A long, exposed stretch of helix poses an awkward chemical problem, because a binder has to gather its contacts along a narrow strip where nonpolar and charged side chains lie close together. The site on this target, a DUF4398 domain-containing protein from Methylococcaceae, was of that kind, with alanines and larger hydrophobic residues interspersed among lysines, glutamates and threonines.

The target sequence was: MFTAKTLLRLGLSAALTSLLFLMGCASAPPTDLLSQAELAIQNAERAGTSQYEPELLSSARTKLNRAHKRVDDDENEEARRMAEEAIAEANLANAKAAAAREANQTDEMKKAIEALKQETSRQSEGH

The starting design, a 65-residue minibinder, was: SIREEYIEALEEPVEQLGLQVELLEGLTEWYRDEGKFEKAEIVEEMARQTEAKKAGVEARVEAAQ

No affinity measurements lie behind this account; the structures and outcomes alike are computed predictions.

The binder laid its first helix along the site. At one end, its I2, E5, Y6 and A9 covered the target from A88 to K96. In the middle, its E12, P13, Q16, L17 and Q20 faced the target between A99 and M109, while K53 reached over from the binder's second helix to target E102. Farther along, binder L23, L24, L27 and W30 followed the target from M109 to T120. Each variant was built on the best design so far, which I call the template, and compared with it.

The E5N variant was predicted to bind no differently from the template. Binder E5 had rested against target L92 and formed a salt bridge with K96. The shorter, neutral asparagine kept the leucine contact and gave up the bridge. That suggested the ion pair was worth little, as is common when water competes for both charges. The glutamate stayed.

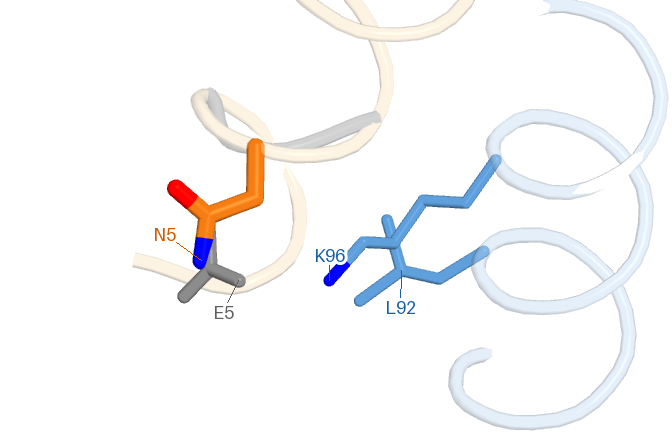
E5N beside target L92 and K96, with the old side chain in gray, the new one in orange and target residues in blue. Dashes in these pictures mark polar contacts in a single prediction; the description keeps to bonds found in a majority of the models.

With A9W, the complex was expected to form about as readily as before. The binder's alanine had sat against target A95 and K96, and tryptophan extended that contact to A99, while the bridge from binder E5 to K96 disappeared. There was evidently room for a large ring, but the added surface brought no net benefit, and it was not adopted.

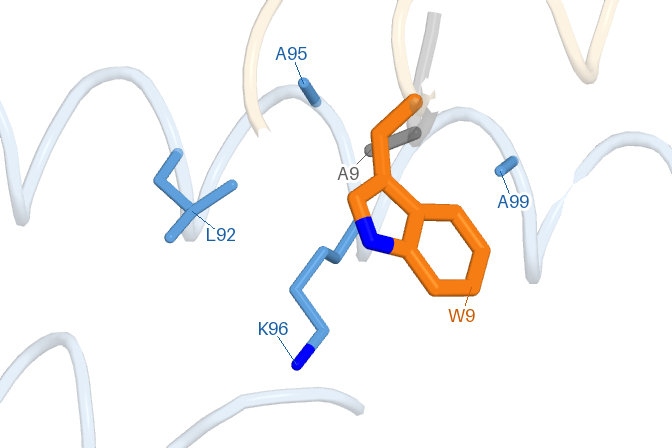
A9W with target L92, A95, K96 and A99.

The E4D variant looked like neither a better nor a worse binder in the predictions. Neither acid at this first-helix position made a lasting contact with the target. Elsewhere, binder P13 exchanged its contact with target E102 for one with A98, and binder E5 lost its salt bridge. Those shifts apparently mattered little, and the template was unchanged.

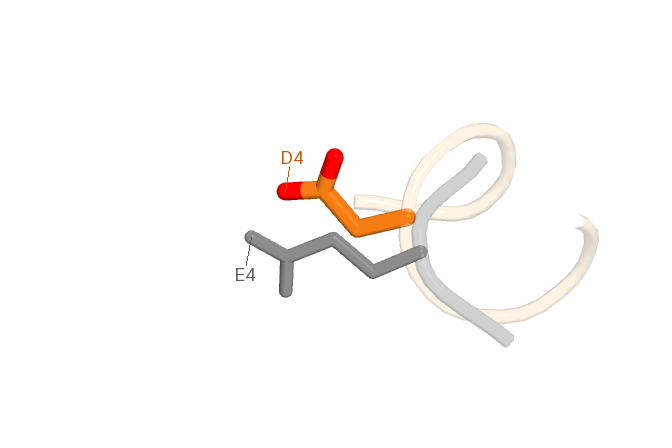
E4D on the binder, with no target residue near enough to be drawn.

The computed effect of E34Q was to improve target engagement, and this variant became the template. Binder E34, near the end of the first helix, had only grazed target T120 and S124, and the glutamine just brushed T120. The contacts did not explain the gain. Removing a negative charge from an acidic binder may have helped its overall electrostatics or the end of its helix, but that remained an inference.

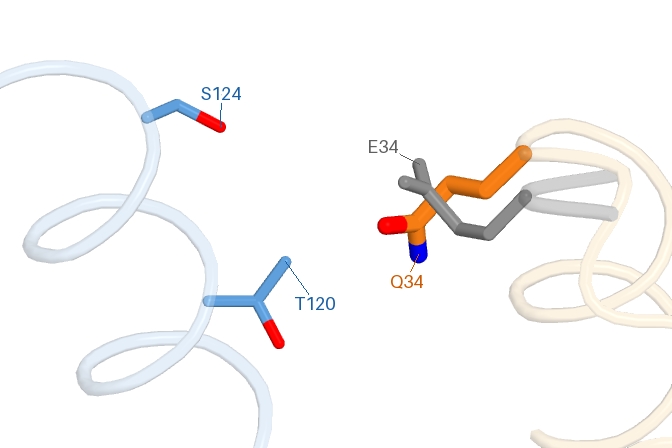
E34Q with target T120 and S124.

Predicted binding after Y6F was on par with that of the template, which now carried E34Q. Both aromatic side chains lay against target N91, L92 and A95. The ring therefore seemed to supply the contact at binder position 6, with little contribution from the hydroxyl. Tyrosine was retained.

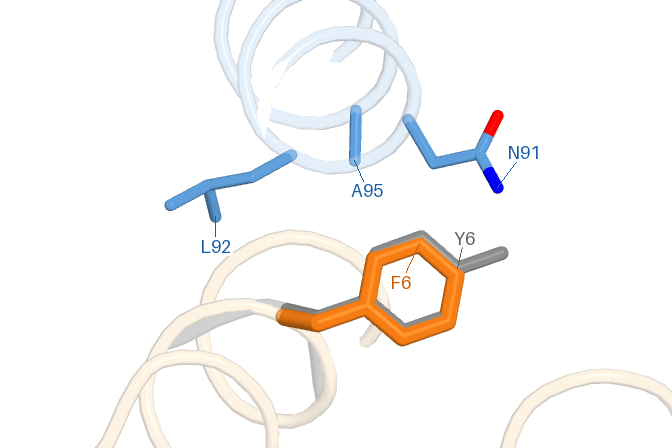
Y6F with target N91, L92 and A95.

The K36H variant was modelled as binding about as strongly as the template. Binder K36 lay in the loop after the first helix without any persistent hold on the target, and histidine only skimmed target T120. So marginal a contact would be unlikely to add much, and the replacement was not carried forward.

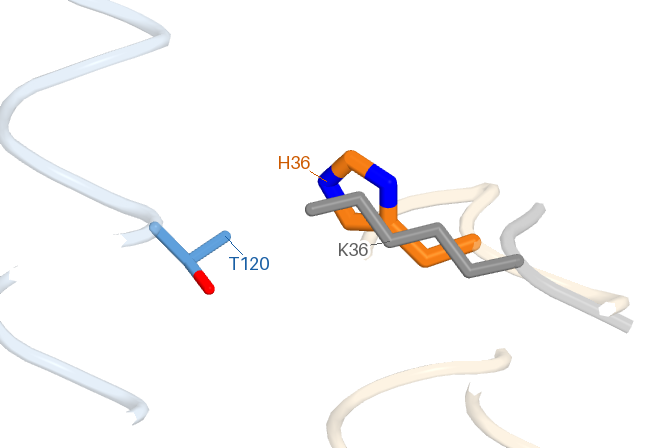
K36H with target T120.

After Q20M, the complex was predicted to form less readily. Binder Q20, in the middle of the interface, had hydrogen-bonded to the backbone and side chain of target E102 and to T106, while lying against T106 and M109. Methionine kept that packing and added target Q105, but made none of the hydrogen bonds. Nonpolar contact was probably a poor substitute among these polar groups, and the glutamine stayed.

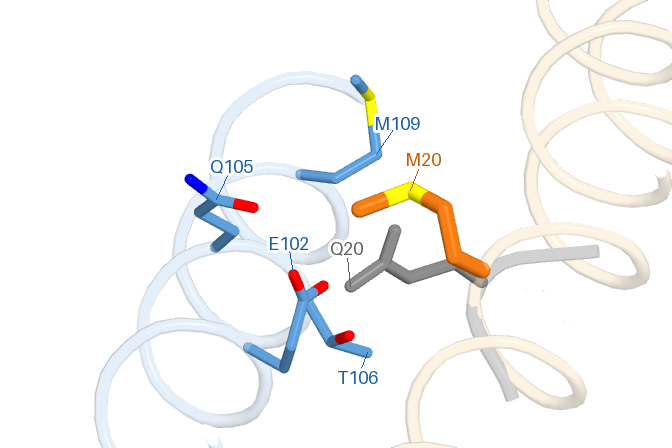
Q20M with target E102, Q105, T106 and M109.

In the models, Q20S looked about as good a binder as the template. Serine no longer reached target E102, but it still hydrogen-bonded to T106 and touched M109. Binder Q16 lost its side-chain bond to T106, and binder I2 gained contact with target L92. Set beside methionine, this suggested that a polar partner for T106 at position 20 mattered more than reaching E102. The template kept Q20.

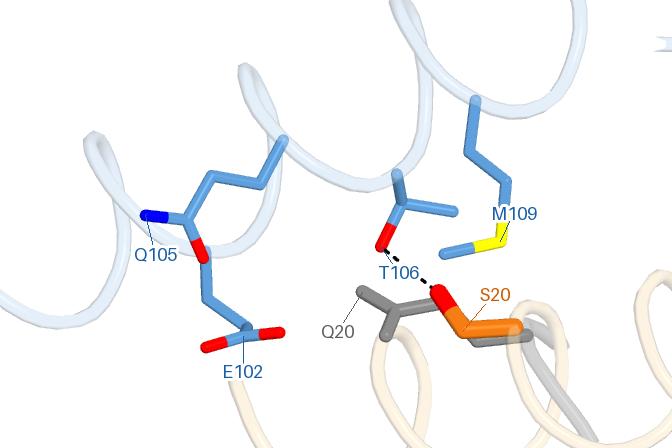
Q20S with target E102, Q105, T106 and M109.

E5Y reduced predicted engagement of the target and was dropped. Tyrosine stayed against target L92 but could not form the salt bridge to K96. Binder A9 also came away from K96, while binder L10 picked up target A95. Since asparagine had lost the same bridge without penalty, the missing charge was an insufficient explanation. More likely, the bulky ring disturbed how this end of the helix sat.

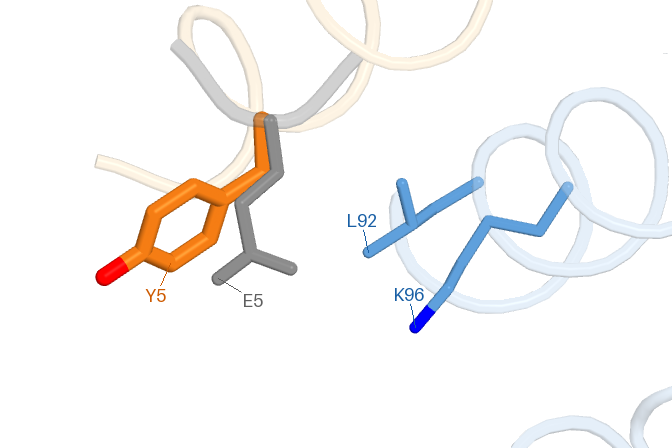
E5Y with target L92 and K96.

Computed binding after W30K was worse than that of the template. There, the binder's tryptophan had spread across target L116, K117 and T120, whereas lysine found no stable contact. An indole offers a broad face to a leucine and to the aliphatic part of a lysine, so the likely cost was the loss of that cover, perhaps compounded by placing a positive charge near K117. Contacts also shifted along the helix, with binder L23 moving from target M109 to I113 and binder E5 losing its bridge. W30 was kept.

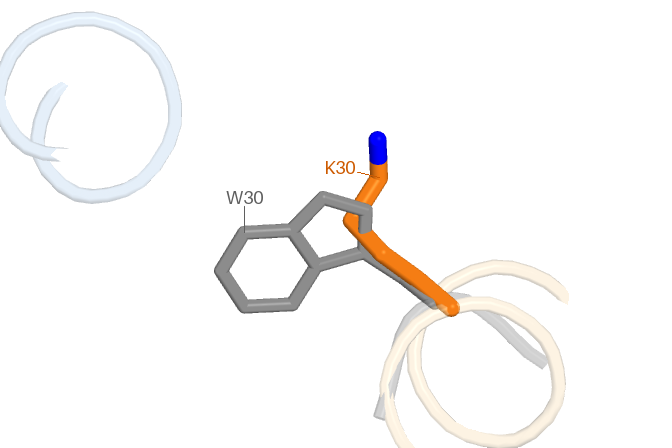
W30K, with the old binder laid onto the new pose and no target residue near enough to be drawn.

The L17Y variant was predicted to be a weaker binder than the template. Binder L17 had leaned on target E102, and tyrosine kept that contact while adding a hydrogen bond to it. However, binder K53 lost its salt bridge to the same glutamate, P13 lost contact with it, and Q16 lost its backbone hydrogen bond to target T106. The tyrosine seemed to displace more than it supplied, despite new packing by binder I2 and L19, so leucine remained.

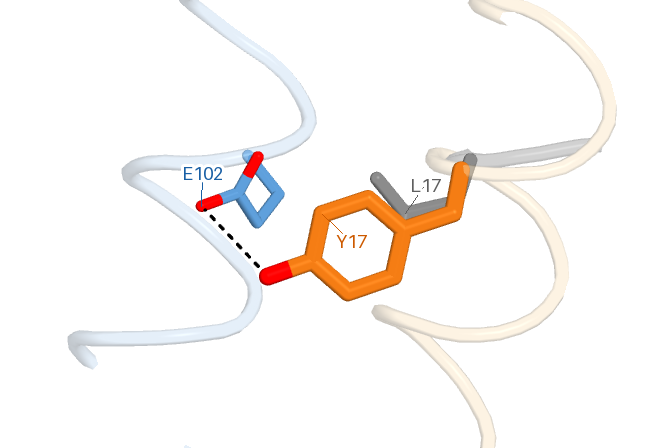
L17Y with target E102.

With Q20Y, the complex was expected to form far less readily. Like methionine, tyrosine lay against target Q105, T106 and M109 and made none of the glutamine's hydrogen bonds. The contact of binder P13 with target E102 and the E5 salt bridge also went. A large, rigid ring probably added a problem of fit to the loss of the T106 bond, which would explain the heavier penalty. The variant was set aside.

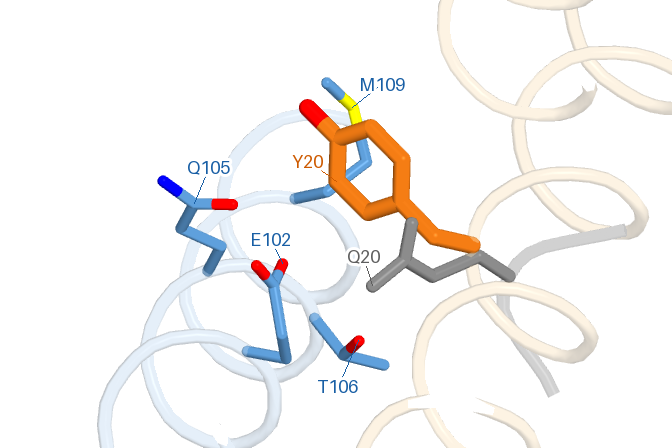
Q20Y with target E102, Q105, T106 and M109.

The Y31L variant looked like a worse binder in the predictions and was not kept. Binder Y31, next to W30 on the first helix, had made only glancing contact with target L116, and leucine made none that lasted. Binder L10 gained target A95 and binder P13 lost E102. These small changes did not clearly account for the result, although the aromatic ring may have helped to cover L116 or to support W30.

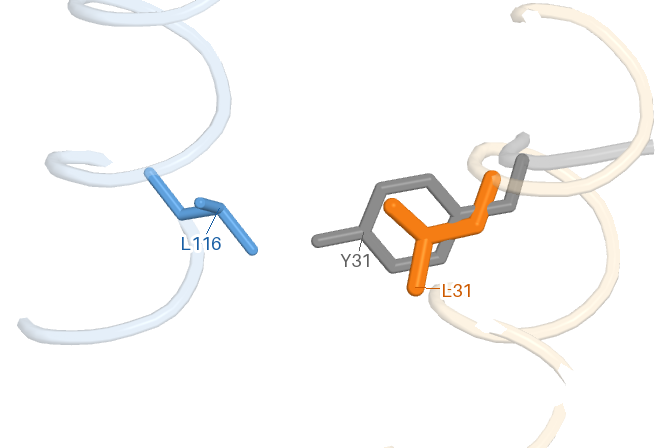
Y31L with target L116.

P13S improved modelled engagement of the target and joined E34Q in the template. Binder P13 had lain against target A99 and E102, and serine traded that packing for a hydrogen bond to E102, whose side chain in turn lost its bond to binder Q20. New contacts appeared along the helix, from binder I2 to target L92, L19 to T106 and L23 to I113. Proline lacks the amide hydrogen needed for regular helical bonding, so its removal may have let the helix settle more evenly. This variant could not separate that effect from the new hydrogen bond.

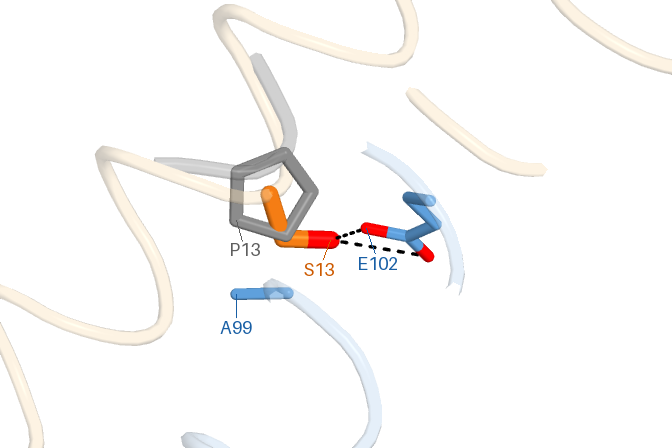
P13S with target A99 and E102.

Binding after E38D was computed to be level with that of the new template. This position on the binder's second helix had no lasting contact with the target in either form. Shortening the side chain while preserving its charge left the interface as it was, and the replacement was not taken up.

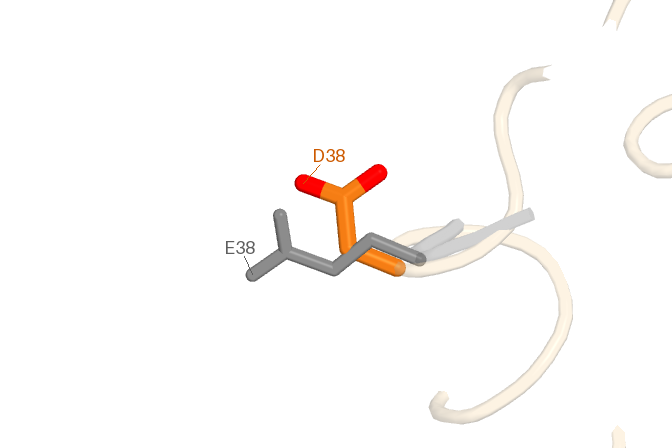
E38D on the binder, with no target residue near enough to be drawn.

The I2L variant was much the same as the template in predicted binding. Binder I2 had rested on target A88 and L92, whereas leucine only brushed A88, E89 and L92. The looser contact had no evident cost, perhaps because the first residues of a helix tend to fray and contribute little. Isoleucine stayed.

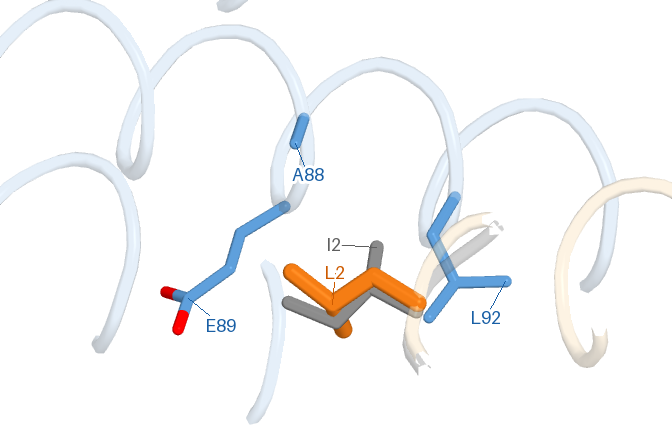
I2L with target A88, E89 and L92.

After Q34N, the complex was predicted to form about as readily as with the template. The shorter amide gave up the faint contact between binder Q34 and target T120. This fitted the idea that the earlier gain at this position came from removing the acid, with no need for a particular contact. Glutamine was retained.

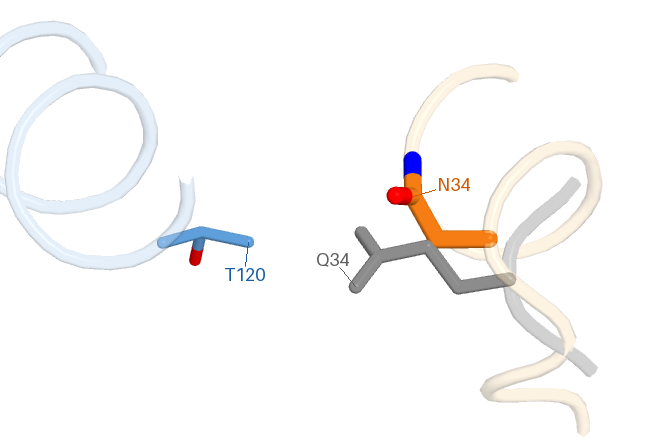
Q34N with target T120.

The Q34Y variant looked neither stronger nor weaker than the template in the models. Where the binder's glutamine had merely grazed target T120, tyrosine lay against T120 and S124 and hydrogen-bonded to S121. Binder W30, however, lost contact with target L116, which may have offset the additions. All the neutral residues tried here thus fared alike, and the template kept Q34.

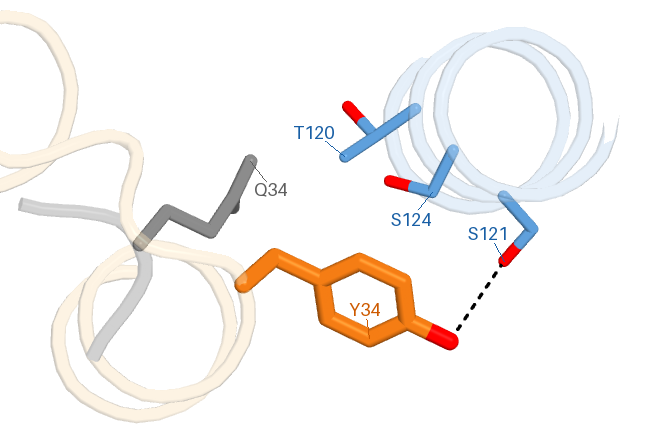
Q34Y with target T120, S121 and S124.

The best design overall was P13S+E34Q. It was predicted to bind far better than the starting design, and its interface was modelled with confidence.

Its sequence was: SIREEYIEALEESVEQLGLQVELLEGLTEWYRDQGKFEKAEIVEEMARQTEAKKAGVEARVEAAQ

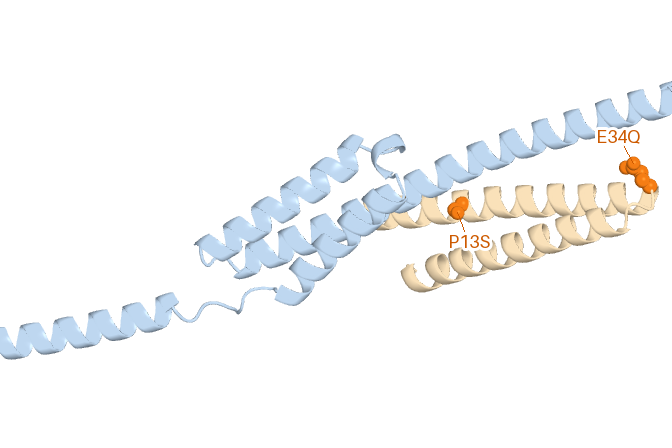
The whole final complex, with the target in pale blue, the binder in pale orange and the side chains changed by P13S+E34Q as orange spheres.

Taken together, the predictions favored a long binder helix with polar contacts at its centre and nonpolar packing on either side. At the centre, target E102 was served by a hydrogen bond from binder S13, packing from L17 and a salt bridge from K53, while binder Q16 and Q20 bonded to target T106. Serine was preferred to proline at position 13. Position 20 did best with a side chain that could bond to T106, either glutamine or serine, and fared worse with methionine and far worse with tyrosine. Tyrosine at 17 was also unfavorable, probably because it disrupted the existing partners of E102.

Toward the target's C-terminal end, binder L23, L24 and L27 covered M109 and I113, though these leucines were never varied. Beyond them, the predictions favored the aromatic pair W30 and Y31 around target L116, over lysine at 30 or leucine at 31, and a neutral residue in place of glutamate at 34. The other end, against target A88 to K96, was more permissive: either aromatic ring tried at binder position 6 served, position 9 accepted alanine or tryptophan, and the salt bridge from position 5 was dispensable, although tyrosine there was best avoided. Along this strip, added bulk never improved predicted binding, and it was most costly where it displaced the central hydrogen bonds.